Scientist: The target is a putative ATP-dependent zinc protease domain-containing protein from Cyclobacterium.

Its sequence: MEKTIIGRKEKIDLPEWNIIAINAKIDTGAYNCSIHATSVKEVIKDNRKELEVILLDPEDERYTGKTININNYKIKKVKNSFGQIEKRFLIKTMMTLGGQQFKAGFTLSDRGKMKNNVLLGRKILAGRFLVDVEKVNLTKAE

The starting antibody Fv, numbered sequentially along each chain: VH: QVQLVQSGAEVKKPGASVKVSCKAFGYNFTNYRMHWVRQAPGQGLEWVGWIFPLVGITNYAQKFQGRVTMTRDTSISTAYMELSRLRSDDTAVYYCARTGRGTNVIAIWGQGTMVTVSS VL: DIQMTQSPSSVSASVGDRVTIACRASESIREYLNWYQQRPGKAPQLLIYAADNLASGVPSRFSGSGSGTDFTLTINSLQPEDFATYYCQQSFPFPTTFGGGTKLEIK

Here is the predicted structure of the unmutated complex.
Amino acid sequence: MEKTIIGRKEKIDLPEWNIIAINAKIDTGAYNCSIHATSVKEVIKDNRKELEVILLDPEDERYTGKTININNYKIKKVKNSFGQIEKRFLIKTMMTLGGQQFKAGFTLSDRGKMKNNVLLGRKILAGRFLVDVEKVNLTKAE
Amino acid sequence: QVQLVQSGAEVKKPGASVKVSCKAFGYNFTNYRMHWVRQAPGQGLEWVGWIFPLVGITNYAQKFQGRVTMTRDTSISTAYMELSRLRSDDTAVYYCARTGRGTNVIAIWGQGTMVTVSS
Amino acid sequence: DIQMTQSPSSVSASVGDRVTIACRASESIREYLNWYQQRPGKAPQLLIYAADNLASGVPSRFSGSGSGTDFTLTINSLQPEDFATYYCQQSFPFPTTFGGGTKLEIK
């Protein structure tokens, strides 16, 4: 089985969230993918917990400002680089990368201004892609 | 040189529709979101919506939902805004406006198209 | 929807004056506020984005400040070409909204 070669940065689609051709950075130091969210609120609607999420940094060219509602999510406890335990929401969505479409998990992060709104972790890379660190956008969007 | 050139002024009766065009020059049309903003005579700016030409995804202000349709023809680098069931308070200058490079900020504006709705 | 309130609605000033224009949001929009200048008969032009960043080619006599709900645009040493209408715009939550404008007139 021949894996698709991708660059250290690629464009991806997240069609269920209407985010098309967004820049993503490969982060082999992370297991899960992550996506920046400027607002994440856990709310109760019709006696069920949901997330209200506004994805991306408002200065990002793919930012919409629209609230998306997520009713199927997990809470993960992760240890940061300082040894502190923090909670992050994990949500799943369809992702298109390198001509392949698959479900991917994204942790939500709200860290103020972020240079890269989307990071792609090892979980989605394993079995699918080889990373050429000298290249970017090998899988093509114009 | 980046430029947005809009279609000419229109006069319409109440109940009619109008379709304004916005032709893009000097850049890759599909890579940038296109906004539409209107300005009634002597009044401020009002956001109508945007289209992302690469895939044709749109978002409209609630006020215009159901009356506005934004489309594009990528072969001629042109965006369109159609407003139906026109009323006299739709009289305005309609601007197309593109985001800046690498940002969601509205930066480059067309010259505007005057649409007059009168009985 | 976020209501954007500009004040004053108009101001008269002389060349060389310092002018401050205010913009208030009905809810916090963090730093995601832009300023536009519109000269008579012309389309708007971007002046400032993200509260305090000058757009390319904008003279340094323009400055922006603020965060949360209260923002200001300051013009130091007014020039003849600065007599125009100024609009703020929030770009954080959907839908984006504009302030009502501030008309700057020559005294």

Colleague: All structures and outcomes here are computed predictions, plausible but not confirmed by measurement.

Scientist: What does mutating light phenylalanine 92 to leucine do?

Colleague: The mutant ranks lower, so the starting design remains the parent. Neither antibody can be placed reliably on the target, so contacts cannot explain the difference.

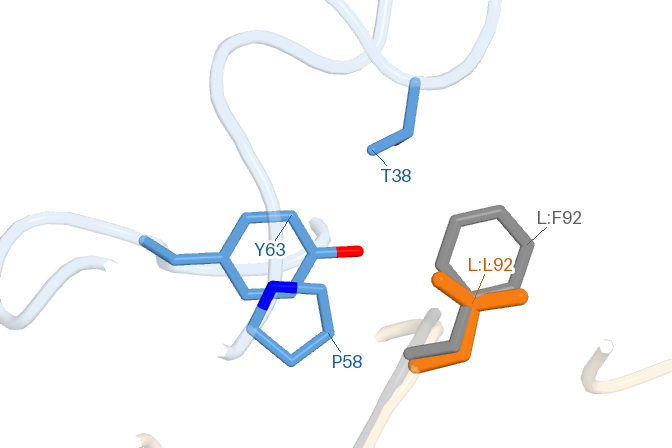
Light phenylalanine 92 (gray, old) to leucine (orange, new), with target Thr38, Pro58 and Tyr63 in blue. Each close-up shows one of several predicted models, with close polar atoms joined by dashes; some don't hold up in repeat predictions, and the text doesn't count them.

Scientist: And light serine 91 to lysine?

Colleague: That is predicted to boost binding greatly, and the mutant becomes the parent. The antibody now takes up a well-defined position, with Lys91 in CDR-L3 hydrogen bonding to the backbone of target Pro58. Lysine's long side chain probably reaches a carbonyl that serine cannot, and its positive charge should suit this acidic target loop.

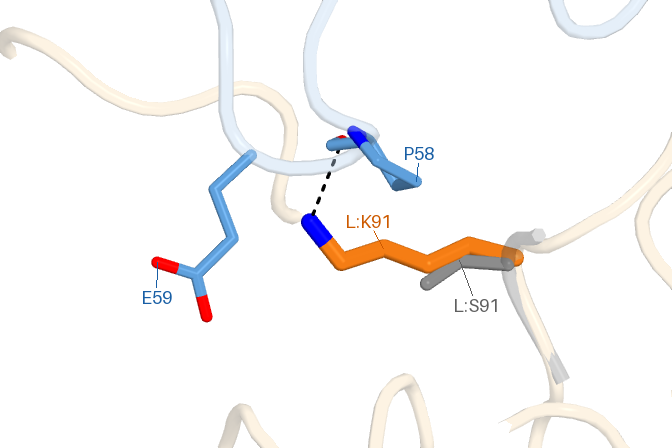
Light serine 91 to lysine, with target Pro58 and Glu59.

Scientist: What about heavy arginine 33 to lysine together with heavy valine 55 to alanine?

Colleague: The pair ranks higher, and both are carried forward. Heavy Arg33 lies against target Arg62 and hydrogen bonds to the backbone there and at Tyr63; lysine keeps only the Tyr63 bond. Heavy Ala55 rests on target Ile20, as valine does. Elsewhere, light Lys91 gains a salt bridge to target Glu59 and heavy Ile57 meets target Asn18, though bonds to target Thr38 and Gly65 disappear. Smaller side chains may let the interface settle differently, but neither mutation can be credited alone.

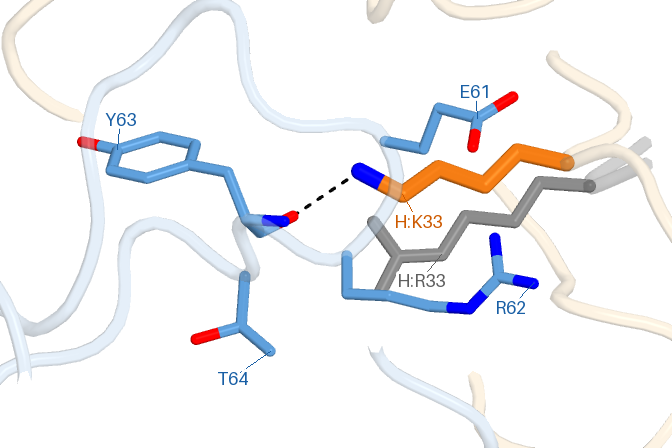
Heavy arginine 33 to lysine, with target Glu61, Arg62, Tyr63 and Thr64.

Scientist: Suppose we change heavy asparagine 104 to tyrosine and light phenylalanine 92 to glycine.

Colleague: Binding is predicted to diminish sharply, so the parent stays. Heavy Asn104 in CDR-H3 hydrogen bonds to the target backbone at Pro58 and Glu59, whereas tyrosine merely leans on those residues. Light Gly92 makes a backbone hydrogen bond to target Tyr63, but lacks the ring that covers target Thr38, Ile54 and Pro58. Either the lost bonds or the lost nonpolar cover could be responsible.

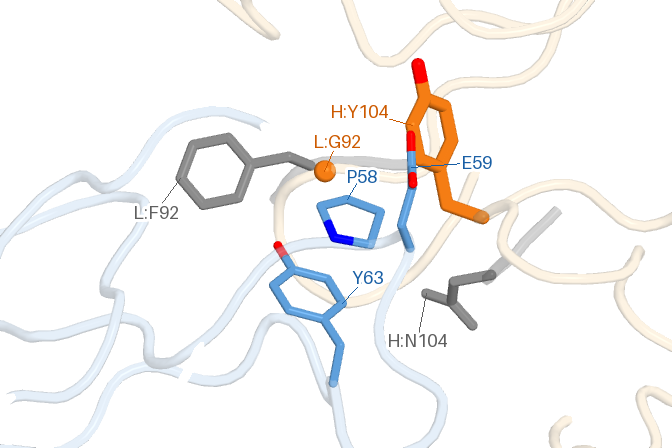
Heavy asparagine 104 to tyrosine and light phenylalanine 92 to glycine, with the parent overlaid on the mutant complex near target Pro58, Glu59 and Tyr63.

Scientist: How about light tyrosine 32 to proline with light phenylalanine 94 to glutamine?

Colleague: This mutant ranks far lower and is dropped. In the parent, light Tyr32 hydrogen bonds to target Asp57 and lies along Asp57 to Glu59, while light Phe94 sits against target Gly65. With both rings replaced, the model finds no dependable arrangement for the complex. Proline might also distort CDR-L1, though this pair cannot separate the causes.

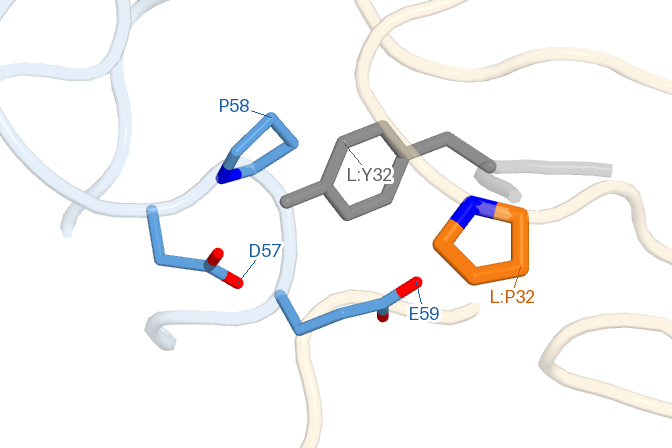
Light tyrosine 32 to proline, overlaid on the parent complex with target Asp57, Pro58 and Glu59.

Scientist: What happens with heavy asparagine 31 to aspartate?

Colleague: It ranks about level with the parent, which is retained. Either residue only grazes target Arg62, so the added negative charge seems too peripheral to matter.

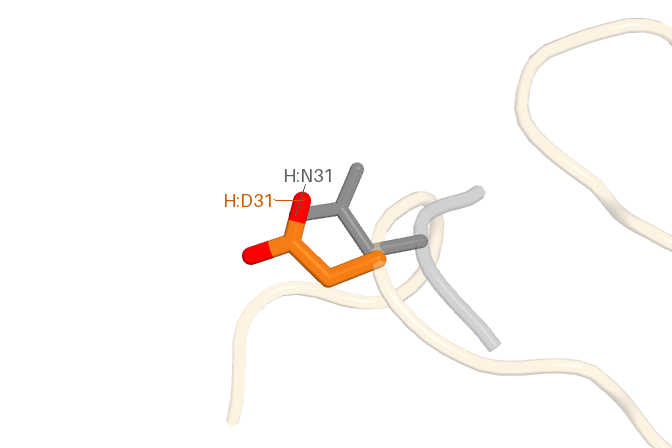
Heavy asparagine 31 to aspartate, with no target residue near enough to show.

Scientist: And heavy isoleucine 57 to glutamate?

Colleague: The mutation is predicted to diminish binding severely and is not kept. Glutamate forms a salt bridge with target Lys66, but isoleucine's contact with target Asn18 goes, as does that between heavy Ala55 and target Ile20. The nonpolar fit of CDR-H2 appears to be worth more than an ion pair, whose partners must shed water to meet.

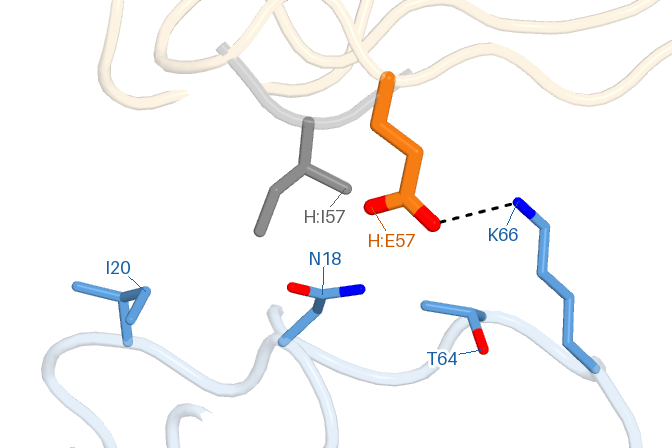
Heavy isoleucine 57 to glutamate, with target Asn18, Ile20, Thr64 and Lys66.

Scientist: How does heavy tyrosine 32 to leucine fare?

Colleague: Predicted binding is essentially unchanged, and the parent stands. The tyrosine has no consistent contact with the target, and leucine just brushes target Glu61, so there is apparently little to gain or lose.

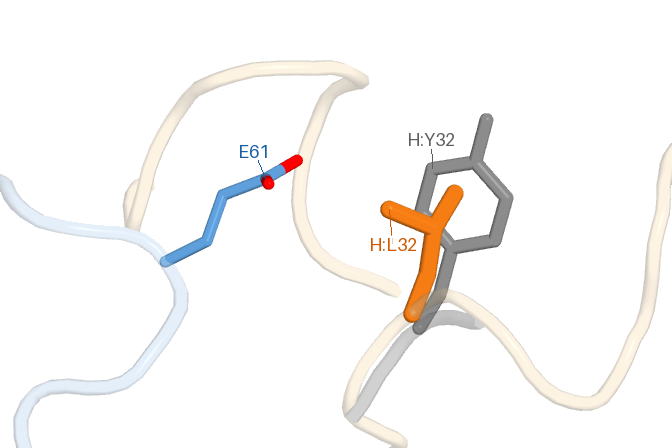
Heavy tyrosine 32 to leucine, with target Glu61.

Scientist: What of heavy asparagine 31 to serine?

Colleague: The ranking hardly moves, so asparagine stays. Serine has the same glancing contact with target Arg62, and a new contact between light Glu31 and target Lys113 brings no evident benefit. Heavy position 31 seems indifferent among the small polar residues tried.

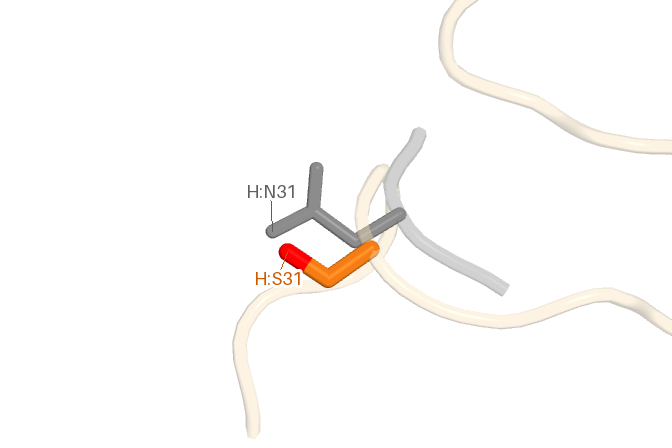
Heavy asparagine 31 to serine, with no target residue within drawing range.

Scientist: Take heavy phenylalanine 52 to tryptophan plus heavy valine 105 to tyrosine.

Colleague: Together they rank much lower, and neither is adopted. Tryptophan keeps phenylalanine's contact with target Arg62 and extends to target Ile20, but heavy Ala55 loses its own hold on Ile20. Heavy Tyr105, like valine, only skims target Glu59. The larger ring at heavy 52 may crowd its neighbors, although the tyrosine could also contribute.

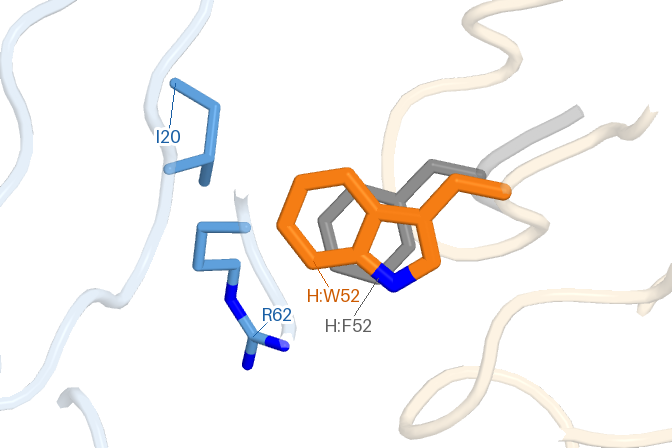
Heavy phenylalanine 52 to tryptophan, with target Ile20 and Arg62.

Scientist: What follows from heavy leucine 54 to glutamate and light lysine 91 to arginine?

Colleague: They are predicted to diminish binding greatly, leaving the parent in place. Heavy Glu54 trades leucine's faint contact with target Ile20 and Ala21 for a salt bridge to target Arg62. Light Arg91 keeps the bridge to target Glu59 and also engages Pro58. Those look like gains, so the direct contacts don't explain the result. The cost may lie nearby, where light Tyr32 no longer rests on target Asp57 and Glu59, and heavy Asn59 loses its bond to target Thr64.

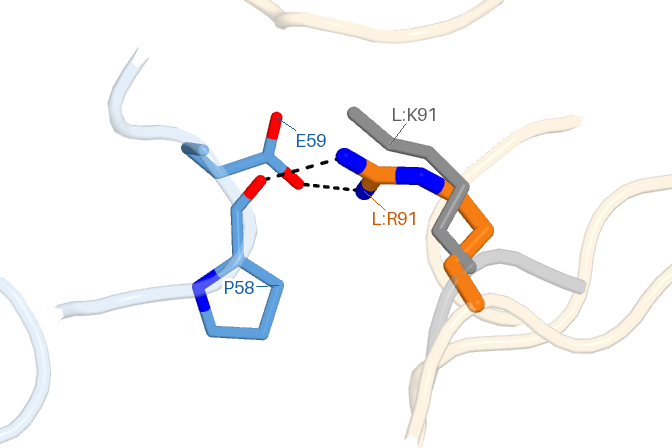
Light lysine 91 to arginine, with target Pro58 and Glu59.

Scientist: And heavy lysine 33 to tryptophan with heavy leucine 54 to tyrosine?

Colleague: That combination ranks far lower and is set aside. Tryptophan exchanges lysine's backbone partner, target Tyr63, for Glu61, and presses against target Arg62. Tyrosine meets target Ile20 and Ala21 more fully than leucine does, and bonds to the backbone of target Ala141 and Glu142. Chain ends are often mobile, so those bonds may count for little, while losing a positive charge beside the acidic loop may hurt.

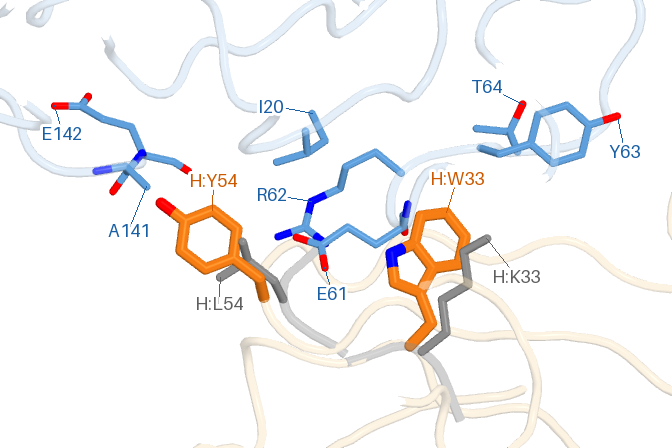
Heavy leucine 54 to tyrosine and heavy lysine 33 to tryptophan, with target Ile20, Glu61 through Thr64, Ala141 and Glu142.

Scientist: What does light proline 93 to tyrosine do?

Colleague: It is predicted to boost binding, and this mutant becomes the parent. Proline makes no lasting target contact, whereas tyrosine lies against Ile54 on a target strand. Heavy Lys33 also gains hydrogen bonds and close contact with target Glu61, although heavy Asn59 and Gly102 give up some interactions. Covering the hydrophobic isoleucine plausibly helps, and removing proline may let CDR-L3 adjust.

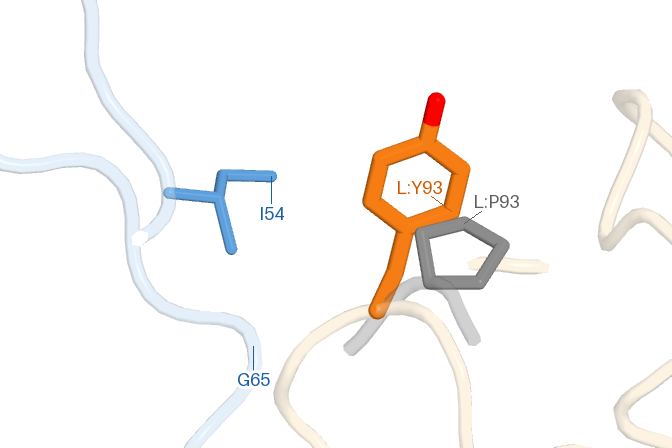
Light proline 93 to tyrosine, with target Ile54 and Gly65.

Scientist: What about light phenylalanine 94 to glutamine on its own?

Colleague: It ranks far lower, so phenylalanine stays. Glutamine preserves the main-chain hydrogen bond with target Gly65 and the contact with target Lys66, but no longer lies against Gly65. Heavy Asn59 also loses its bond to Lys66. Glycine leaves the target backbone exposed, and a flat nonpolar ring probably covers it better than a flexible amide.

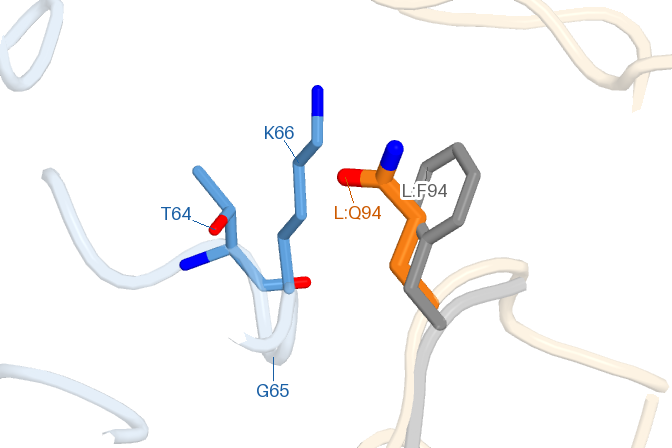
Light phenylalanine 94 to glutamine, with target Thr64, Gly65 and Lys66.

Scientist: And heavy phenylalanine 52 to arginine?

Colleague: Predicted binding diminishes, and the parent is unchanged. Phenylalanine rests against target Glu61 and Arg62. Arginine forms a salt bridge with Glu61 and bonds to the backbone of target Ile20, but puts its positive charge beside Arg62. That repulsion may outweigh the gains, especially as heavy Lys33, Trp50 and Ala55 lose contacts with target Tyr63, Thr64 and Ile20, respectively.

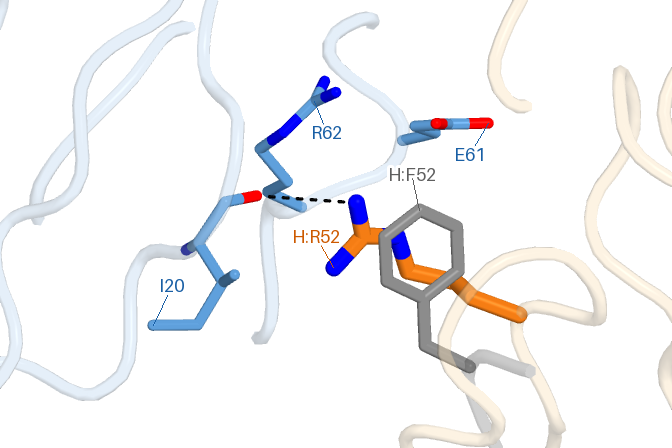
Heavy phenylalanine 52 to arginine, with target Ile20, Glu61 and Arg62.

Scientist: How do light lysine 91 to glycine and light phenylalanine 92 to leucine fare together?

Colleague: The mutant ranks lower and is not carried forward. Glycine gives up lysine's hydrogen bond and close fit to target Pro58. Leucine retains the backbone bond to target Tyr63, but not the ring's contacts with target Thr38 and Pro58. Heavy Thr103 picks up bonds to the target backbone, while heavy Asn104 loses its bond to Pro58. A looser grip around that proline is a likely cause.

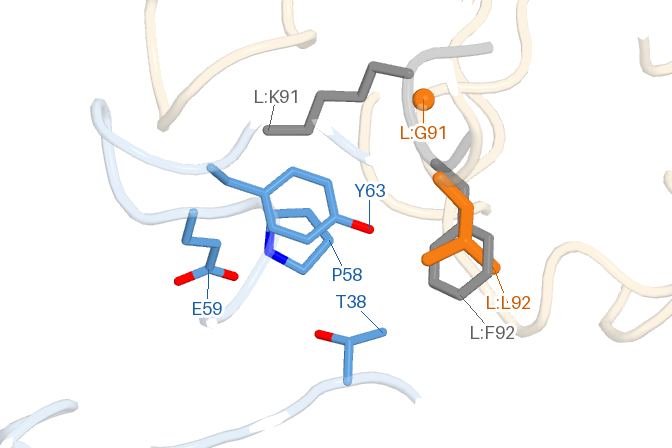
Light phenylalanine 92 to leucine and light lysine 91 to glycine, with target Thr38, Pro58, Glu59 and Tyr63.

Scientist: What about light phenylalanine 94 to tyrosine?

Colleague: That is predicted to diminish binding sharply, so the parent holds. Tyrosine lies along target Tyr63, Thr64 and Gly65, but loses the main-chain bond to Gly65 and the contact with target Lys66. Heavy Lys33 and Phe52 also lose contacts with target Glu61. Accommodating the hydroxyl may shift the ring and, with it, the wider interface.

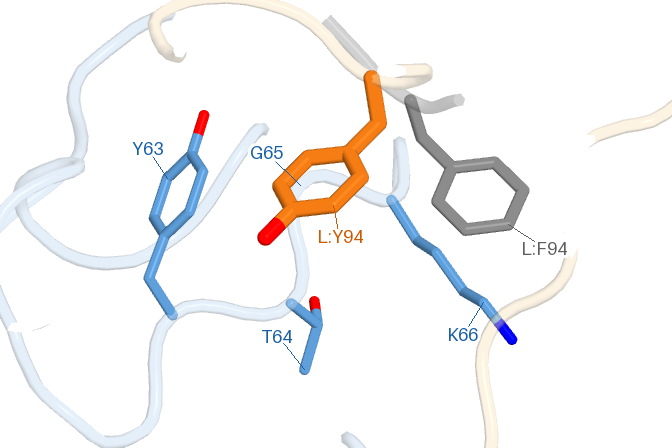
Light phenylalanine 94 to tyrosine, with target Tyr63, Thr64, Gly65 and Lys66.

Scientist: Which design is best overall?

Colleague: The one combining heavy arginine 33 to lysine, heavy valine 55 to alanine, light serine 91 to lysine and light proline 93 to tyrosine. It ranks far higher than the start, with a confidently modelled interface.

Its sequence: VH: QVQLVQSGAEVKKPGASVKVSCKAFGYNFTNYKMHWVRQAPGQGLEWVGWIFPLAGITNYAQKFQGRVTMTRDTSISTAYMELSRLRSDDTAVYYCARTGRGTNVIAIWGQGTMVTVSS VL: DIQMTQSPSSVSASVGDRVTIACRASESIREYLNWYQQRPGKAPQLLIYAADNLASGVPSRFSGSGSGTDFTLTINSLQPEDFATYYCQQKFYFPTTFGGGTKLEIK

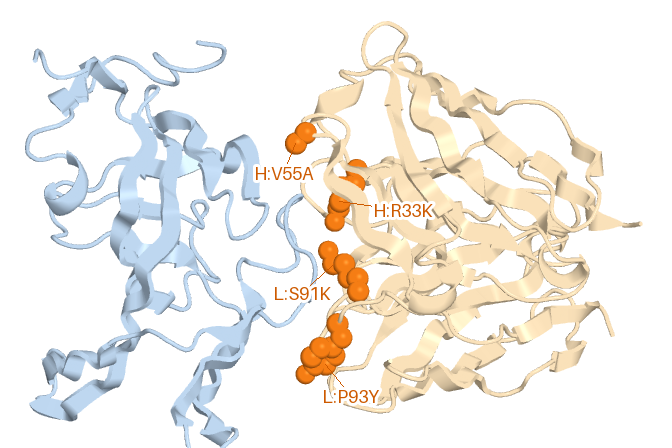
The whole final complex, with the target pale blue, the binder pale orange and side chains that differ from the start as orange spheres.

Scientist: So what does this target want from a binder?

Colleague: The predictions favor gripping the target loop from Pro58 to Lys66, often through its backbone. On the light chain, they favor lysine at 91 to bond to target Pro58, followed by aromatic rings: Phe92 over target Thr38 and Pro58, Tyr93 on target Ile54, and Phe94 against target Gly65 and Lys66.

On the heavy chain, the favored design offers hydrogen-bonding side chains, Lys33, Thr99 and Asn104, around target Glu61. It keeps an uncharged ring, Phe52, beside target Arg62, and nonpolar Ala55 and Ile57 against target Ile20. Heavy 31 and 32 appear to matter little.

The predictions argue against adding polarity at light 94, arginine at heavy 52 and glutamate at heavy 57. Larger aromatics at heavy 33, 52 and 104 also look risky, though they appear only in paired mutations. A new salt bridge is no assurance of better predicted binding when it disturbs the surrounding fit.